Client: The target is halocyanin from Halobacteria: MERRQLLKTTGLLTTGGVIGLAGCSSAEDNGSNRTNTREPNTVLMITEGGEYYFDPIGLFVEPGETVTFEIRGGRHSATAYTEEATSASVTRIPVGADSFNSGTLNAQGATFEHTFETAGTYDYFCIPHKTIGMVGRIVVGEPGGPAQGSMPPDGSVPESQTIVNQGSVSYEDFTG

The starting nanobody, numbered sequentially along its chain, is: EVQLVESGGGLVQAGGSLRLSCVASGITISDIAMAWYRQPPGNERDWVATIHRSRTKYADSVKGRFTVSRDNAKNTLYLQMNSLEPEDTATYYCWDPENFIWGQGTLVTVSS

This is the structural model for those sequences.
């Protein structure tokens, strides 16, 4: 049982003054290195040591929450698996859900936001790194839709229920 | 400036082999992902093969016939194409997804 003290700092990392924007994540845990602490509902897009990945590779959010995708290094996109995406060959988001595509971002700290309304499992990929397995998964509310019980064609992601149970699955934990 | 220059294309009979080269300059390719794509006449570019460090992946249509490799000392990416078929006719491109750089392409024509 984790009995966490709740109080948390917010600033720019914690976005003081923008309480209505990011302040919803007031329960910042202790022990996080502030310079390296990931903001709540943020997925980093990373090039590091010849590896290309999303971190966390699995993220749970509730319907209506916004996820921020942020370049930490390299050139990346966050692009949903839909047939409308020129790089995708399958659809792996819930029926009726809004698609998303950040386009390719390349400036460190550049961000793209998407608000997830429809419950279910959303798989996404990085356009330039799709063929080397740069994929990720977001579960909104509960698993569901064409992706929930399978893996994207281009790589592996955490099981949908694991994401729900853990809230987030870091790339390091997933890959071992 | 990063540049990729492909070579080795040409006319070859069905069943034949070719080896394509992509010489990179302005970047060291040993640790980054690199890929080969091809564009058949009148069609979109199609992914062919990717190499990242020691890992390789291939499109189903070329698996078992094509091999991607690189020579780090020469900073050169290769595509060995065996058992060529007329459907392999295309302009072949080297791709650096990190810098968003394509080469100029090299034409391969496979005659039946």
């Amino acid at each position: 049982m984790e009995r966490r003290q709740l109080l948390k700092t917010t600033g720019l990392l914690t976005t003081g003054g923008v309480i209505g924007l990011a302040g919803c994540s007031s329960a910042e845990d202790n022990g996080s290195n502030r310079t390296n602490t990931r903001e709540p509902n943020t997925v980093l897009m990373i090039t590091e040591g010849g590896e290309y990945y999303f971190d966390p590779i699995g993220l749970f959010v509730e319907p209506g929450e916004t996820v921020t995708f942020e370049i930490r290094g390299g050139r990346h996109s966050a692009t949903a698996y839909t047939e409308e995406a020129t790089s995708a060959s399958v659809t792996r988001i819930p029926v009726g859900a809004d698609s998303f595509n950040s386009g390719t971002l390349n400036a460190q700290g550049a961000t793209f936001e998407h608000t997830f309304e429809t419950a279910g499992t959303y798989d996404y990929f990085c356009i330039p790194h799709k063929t080397i397995g740069m994929v990720g998964r977001i579960v909104v509310g509960e698993p569901g839709g064409p992706a929930q019980g399978s893996m994207p064609p281009d790589g592996s992601v955490p099981e949908s229920q694991t994401i729900v149970n853990q809230g987030s699955v870091s790339y390091e934990d997933f890959t071992g | 400036e990063v540049q990729l220059v492909e070579s080795g294309g040409g006319l070859v009979q069905a069943g034949g082999s070719l080896r394509l080269s992509c010489v990179a300059s302005g970047i060291t390719i040993s640790d980054i992902a690199m890929a080969w794509y091809r564009q058949p006449p009148g069609n979109e570019r199609d992914w062919v093969a990717t190499i990242h460090r020691s890992r390789t992946k291939y499109a189903d249509s070329v698996k078992g016939r094509f091999t991607v490799s690189r020579d780090n000392a020469k900073n050169t990416l290769y595509l060995q194409m065996n058992s060529l078929e007329p459907e392999d006719t295309a302009t072949y491109y080297c791709w650096d997804p990190e810098n968003f750089i394509w080469g100029q392409g090299t034409l391969v024509t496979v005659s039946s």

Consultant: Every structure and binding outcome here comes from prediction, and nothing has been measured.

Client: Does the R53S variant of the nanobody hold on to the target more tightly?

Consultant: Seemingly not; its predicted grip loosens. CDR2 trades a long, positively charged side chain for a small hydroxyl. Neither this variant nor the starting design has a reliable binding pose, so no particular lost contact can be blamed. The start remains the working design.

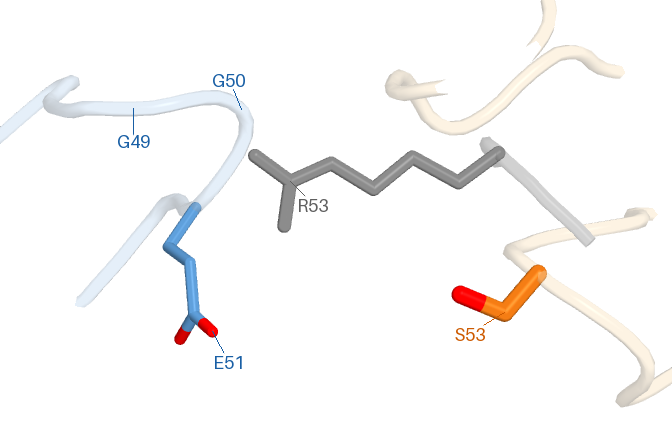
R53S near target G49, G50 and E51, with the old side chain gray, the new one orange and target residues blue. Only one of the repeated predictions is pictured each time, with dashes for its possible hydrogen bonds; the discussion ignores those that don't recur across predictions.

Client: Is I32Y+T50M+W95V harmful or helpful?

Consultant: Harmful, the predictions suggest. CDR1 gains an aromatic ring, CDR2 loses a hydroxyl and CDR3 gives up a broad tryptophan surface. The nanobody's placement stays uncertain, and the three effects cannot be separated.

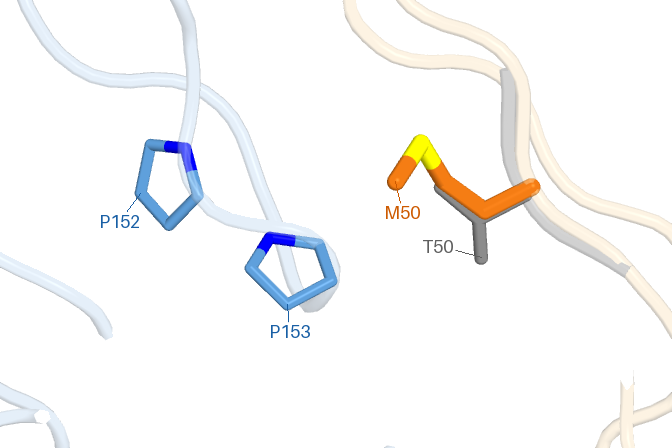
T50M near target P152 and P153, with the old binder laid onto the new pose.

Client: Would H52L be a step backward for this binder?

Consultant: Yes, modelled binding worsens. Leucine offers hydrophobic bulk in CDR2 but lacks histidine's flat ring and hydrogen-bonding nitrogens. Either might matter, though there is no trustworthy pose to say which.

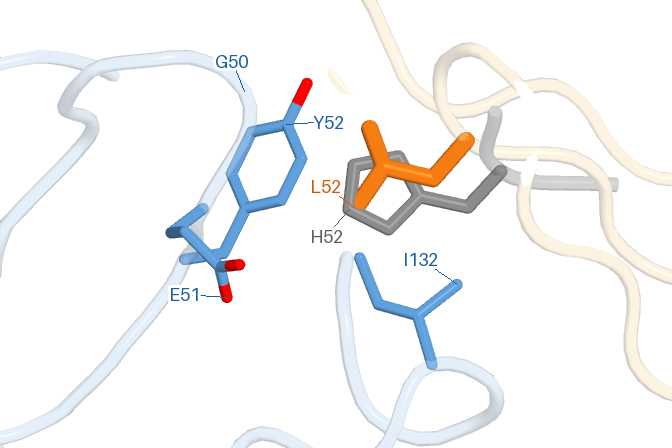
H52L near target G50, E51, Y52 and I132.

Client: Does K57Y reduce the binder's affinity for the target?

Consultant: Yes, predicted affinity decreases. A flexible, positive CDR2 side chain becomes a stiffer, neutral aromatic one. Losing that charge could be unhelpful against a target rich in acidic residues, but the contacts are unresolved.

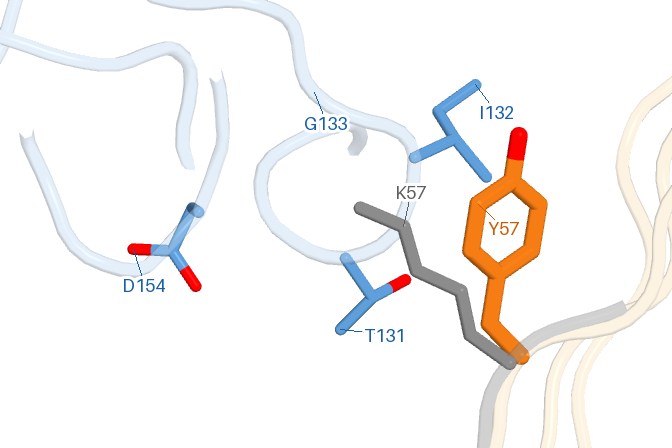
K57Y near target T131, I132, G133 and D154.

Client: Can you tell me whether E98L+N99Q+F100L damages the interface?

Consultant: Yes, binding is expected to suffer. This stretch of CDR3 loses a negative charge and an aromatic ring, while its amide side chain lengthens. No convincing pose emerges, and no single replacement can be held responsible.

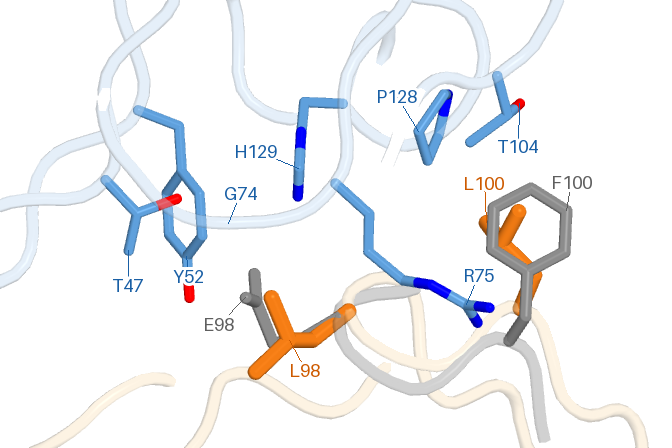
E98L+F100L near target T47, Y52, G74, R75, T104, P128 and H129.

Client: Is I32W deleterious to binding?

Consultant: Yes, deleterious by prediction. Tryptophan is much larger than isoleucine and might disturb the shape of CDR1. That is conjecture, since the docking is uncertain with either residue.

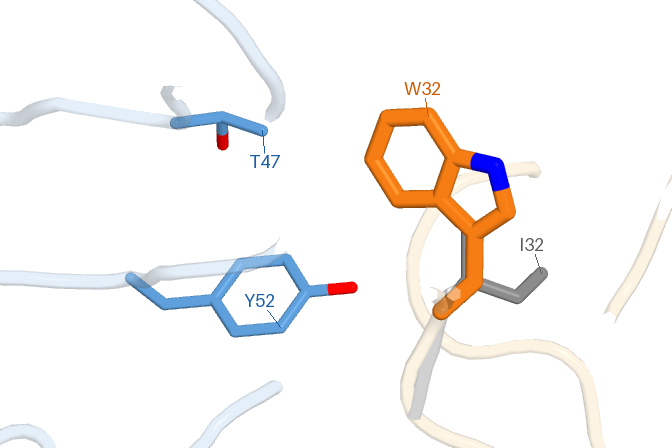
I32W near target T47 and Y52.

Client: Does the I32L+N99L+F100Q variant grip the target more tightly?

Consultant: Apparently not; the modelled grip weakens. The CDR1 replacement is conservative, while CDR3 effectively swaps the order of a polar and a hydrophobic residue. There are no dependable contacts to explain the decline.

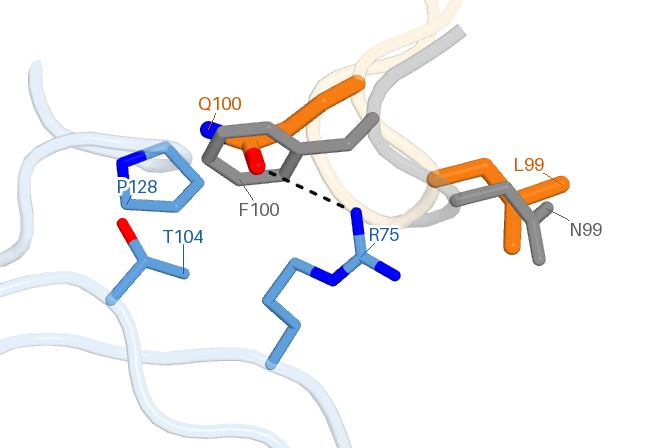
N99L+F100Q near target R75, T104 and P128.

Client: Does A33S+H52F+F100Y help or harm?

Consultant: It harms predicted binding. CDR1 and CDR3 each gain a hydroxyl, and CDR2 keeps a ring but loses its nitrogens. Even these modest changes in shape leave the nanobody without a settled position on the target.

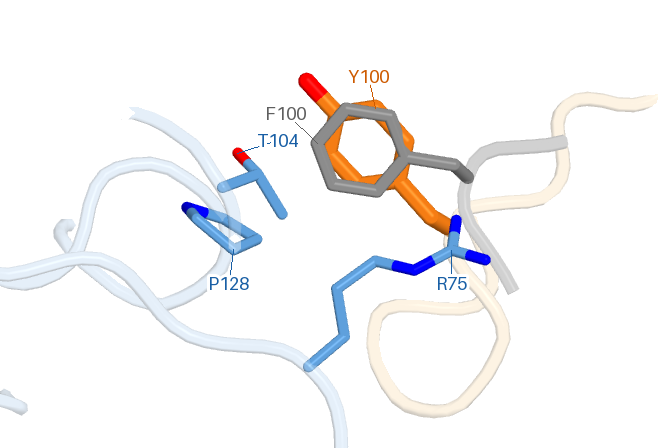
F100Y near target R75, T104 and P128.

Client: Would K57E set the binder back?

Consultant: Yes, computed binding worsens, and the pose remains doubtful. This reverses a charge in CDR2. Both tyrosine and glutamate do worse than lysine here, which suggests that the position favors a positive side chain.

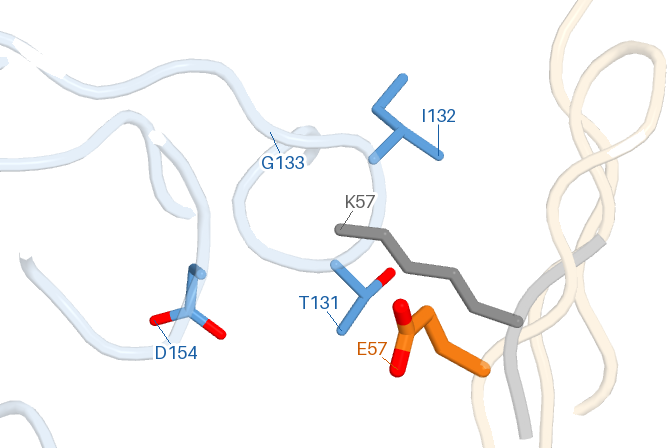
K57E near target T131, I132, G133 and D154.

Client: Does R53E+R55K+F100Q lower affinity?

Consultant: Yes, affinity is predicted to fall. CDR2 has one charge reversed and another preserved, while a CDR3 ring becomes a polar amide. As with R53S, losing the binder's R53 accompanies a decline, but here it has company, and no clear pose sorts out the cause.

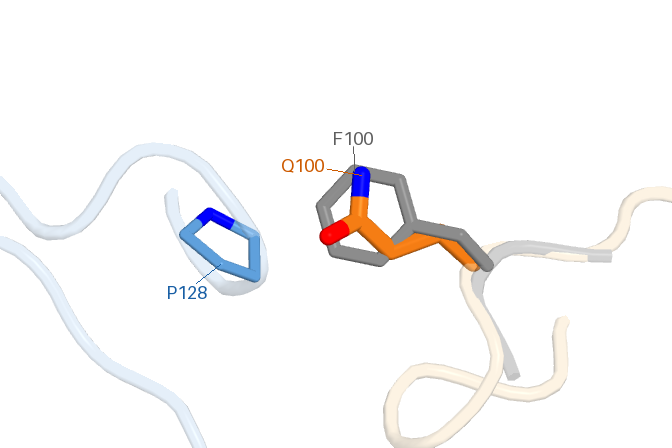
F100Q near target P128, with the old binder laid onto the new pose.

Client: Does P97D damage the interface?

Consultant: Yes, binding likely suffers in the model. Aspartate removes proline's backbone constraint from CDR3 and puts a negative charge in place of a nonpolar ring. Without a credible placement, the reason stays open.

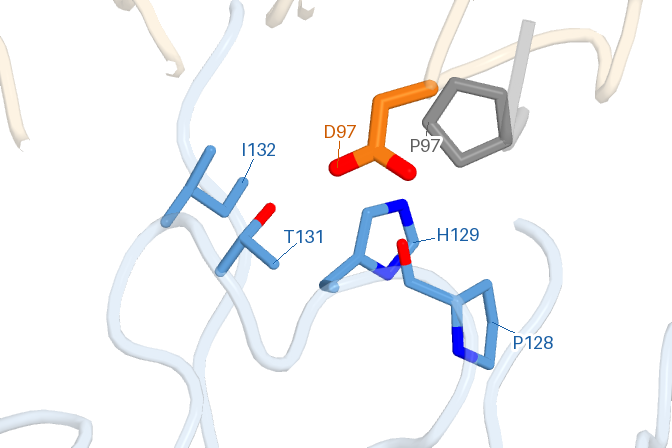
P97D near target P128, H129, T131 and I132.

Client: Is T50A detrimental to binding?

Consultant: Yes, it is predicted to be. Alanine strips a hydroxyl and a methyl group from this CDR2 position. A lost hydrogen bond or poorer packing is plausible, though neither pose is firm enough to show it.

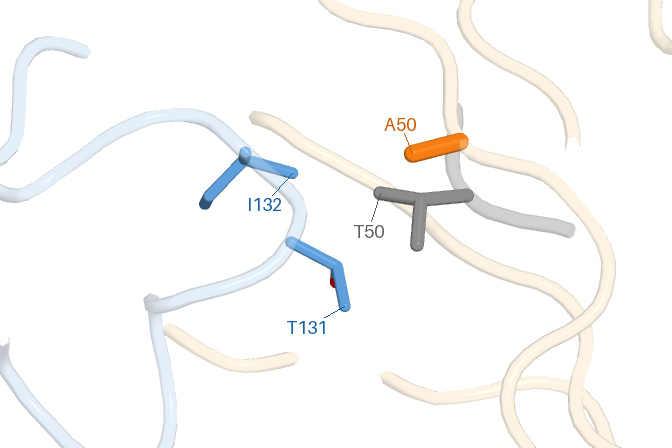
T50A near target T131 and I132.

Client: Does the A33D+K57R+E98A variant hold on more tightly?

Consultant: Seemingly not; the computed hold loosens. CDR1 gains an acid, CDR3 loses one and CDR2 keeps its positive charge. The binding arrangement is still unresolved, and the working design is still the starting sequence.

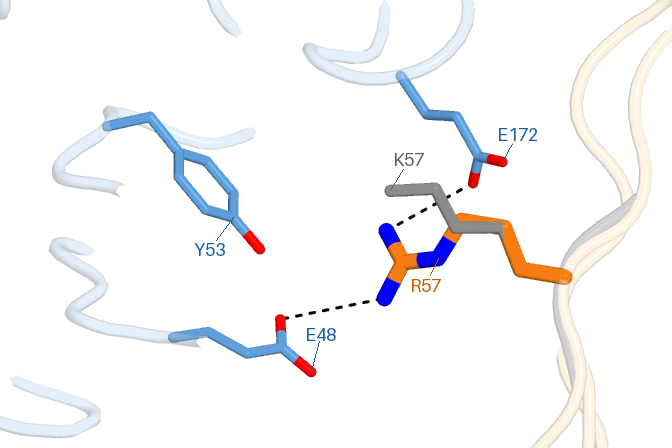
K57R near target E48, Y53 and E172, with the old binder laid onto the new pose.

Client: Is D31R harmful or helpful?

Consultant: Helpful, and by a large predicted margin. With this single charge reversal in CDR1, the nanobody takes up a well-defined pose. Yet its new R31 only grazes target G50, so direct contact does not explain the gain. Target E48 and E51 flank that glycine in sequence, and replacing aspartate may relieve repulsion from this acidic stretch, but that is an inference. D31R becomes the working design.

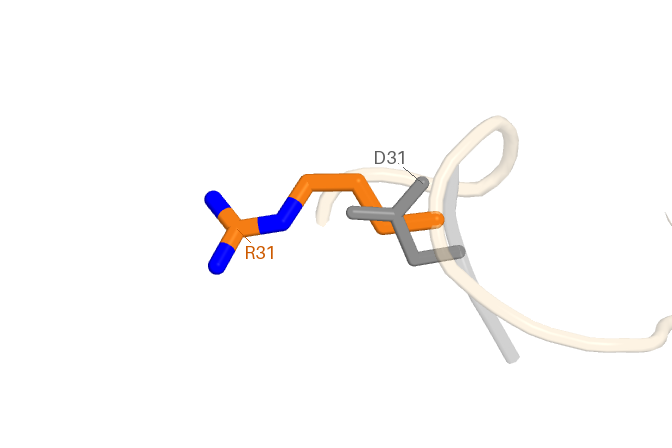
D31R, with no target residue close enough to be drawn.

Client: Would adding K57R+P97L+F100L be a step backward?

Consultant: No, a step forward in predicted binding. In CDR2, the binder's K57 hydrogen-bonds to the backbone of target T131 and D154. Arginine keeps those bonds and also rests against T131, as suits a long side chain with a flat, hydrogen-donating tip.

In CDR3, binder position 97 keeps its backbone hydrogen bond to target H129, while its packing shifts from target I132 with proline to H129 with leucine. The binder's F100 lies against target R75, T104 and P128; the smaller leucine retains R75 and P128 but lets go of T104.

The credit belongs to the set, and all three join D31R in the working design. K57R and F100L each appeared earlier in an unfavorable variant, with different partners and without D31R, so a replacement cannot be judged from its group's result alone.

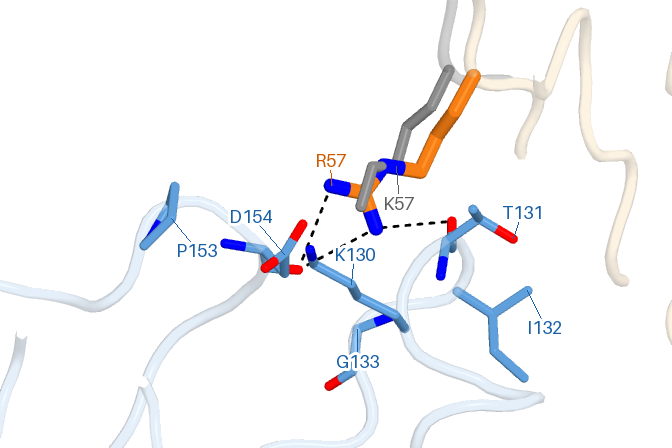
K57R near target K130, T131, I132, G133, P153 and D154.

Client: Does A33S+T50N+L100I reduce affinity?

Consultant: Yes, predicted affinity drops sharply, and the defined pose is lost. In the working design, A33 in CDR1 nestles against target Y52 and I132 and makes a backbone hydrogen bond to that tyrosine. The binder's T50 in CDR2 hydrogen-bonds to target T131, and its L100 in CDR3 leans on target R75 and P128.

Serine brings polarity to a hydrophobic contact, asparagine changes the reach of a hydrogen-bonding group, and isoleucine branches closer to the backbone. Any of these could spoil the fit. None is carried forward.

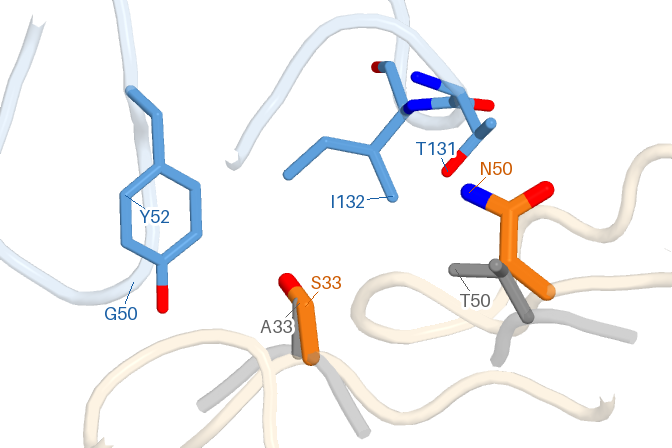
A33S+T50N near target G50, Y52, T131 and I132.

Client: Can you tell me whether R31N+R55I+R57Y damages the interface?

Consultant: Yes, modelled binding suffers greatly. In CDR1, the binder's N31 brushes target G50 just as arginine does, and in CDR2, position 55 has no consistent target contact with either residue. The visible change is at binder position 57, where tyrosine packs against target I132 but gives up the T131 packing and the hydrogen bonds to the backbone of T131 and D154.

That loss is a plausible cause and agrees with K57Y. However, three positive charges disappear together, so weaker attraction to the acidic target may also contribute. The working design stays as it is.

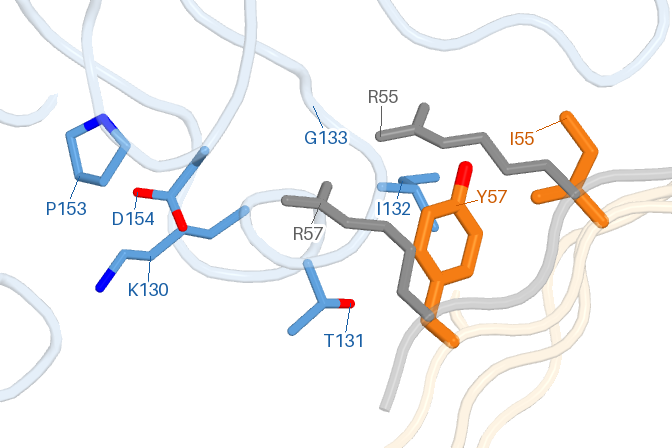
R55I+R57Y near target K130, T131, I132, G133, P153 and D154.

Client: Which design comes out best overall?

Consultant: D31R+K57R+P97L+F100L, which has a confidently modelled interface and far better predicted binding than the start. Its sequence is: EVQLVESGGGLVQAGGSLRLSCVASGITISRIAMAWYRQPPGNERDWVATIHRSRTRYADSVKGRFTVSRDNAKNTLYLQMNSLEPEDTATYYCWDLENLIWGQGTLVTVSS

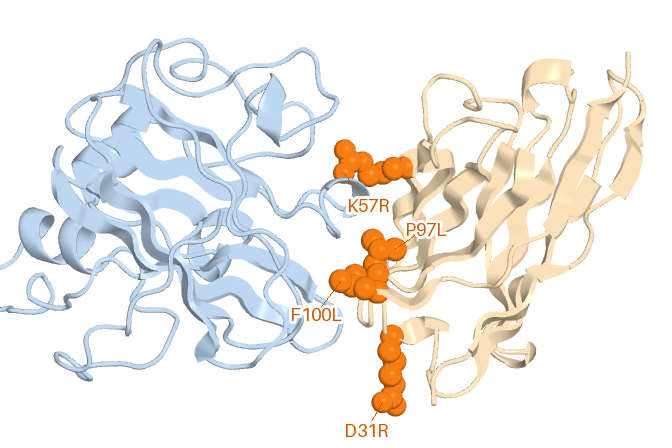
The whole final complex, with the target pale blue, the binder pale orange and side chains that differ from the start as orange spheres.

Client: What does this target want from a binder?

Consultant: The predictions favor hydrogen bonding and close packing around the target's G49 to Y52 and P128 to I132 stretches, with CDR2 supplying much of the polar chemistry. The binder's R53 forms a salt bridge with target E51 and a hydrogen bond to the backbone of G49. Its H52 bonds to the backbone of target G50 and packs against Y52 and I132. Its T50 offers a hydroxyl to target T131, and position 57 favors a long, positive donor that reaches the backbone of T131 and D154. In hindsight, these roles fit the predicted declines with R53S, H52L, T50A, K57Y and K57E.

Around these sit nonpolar binder side chains: a small A33 against target Y52 and I132, framework W47 against T131, W95 against P128, L97 against H129, and L100 against R75 and P128. The binder's E98 adds a hydrogen bond to target Y52 and packs against it and T47. Apart from position 97, these rest on modelled contacts or grouped replacements, so their individual needs are less certain.

At binder position 31, the predictions clearly favor arginine over aspartate, despite minimal contact. They argue against acids at binder positions 31, 57 and 97, tryptophan at 32, and removing the hydrogen-bonding groups at 50, 52 and 53.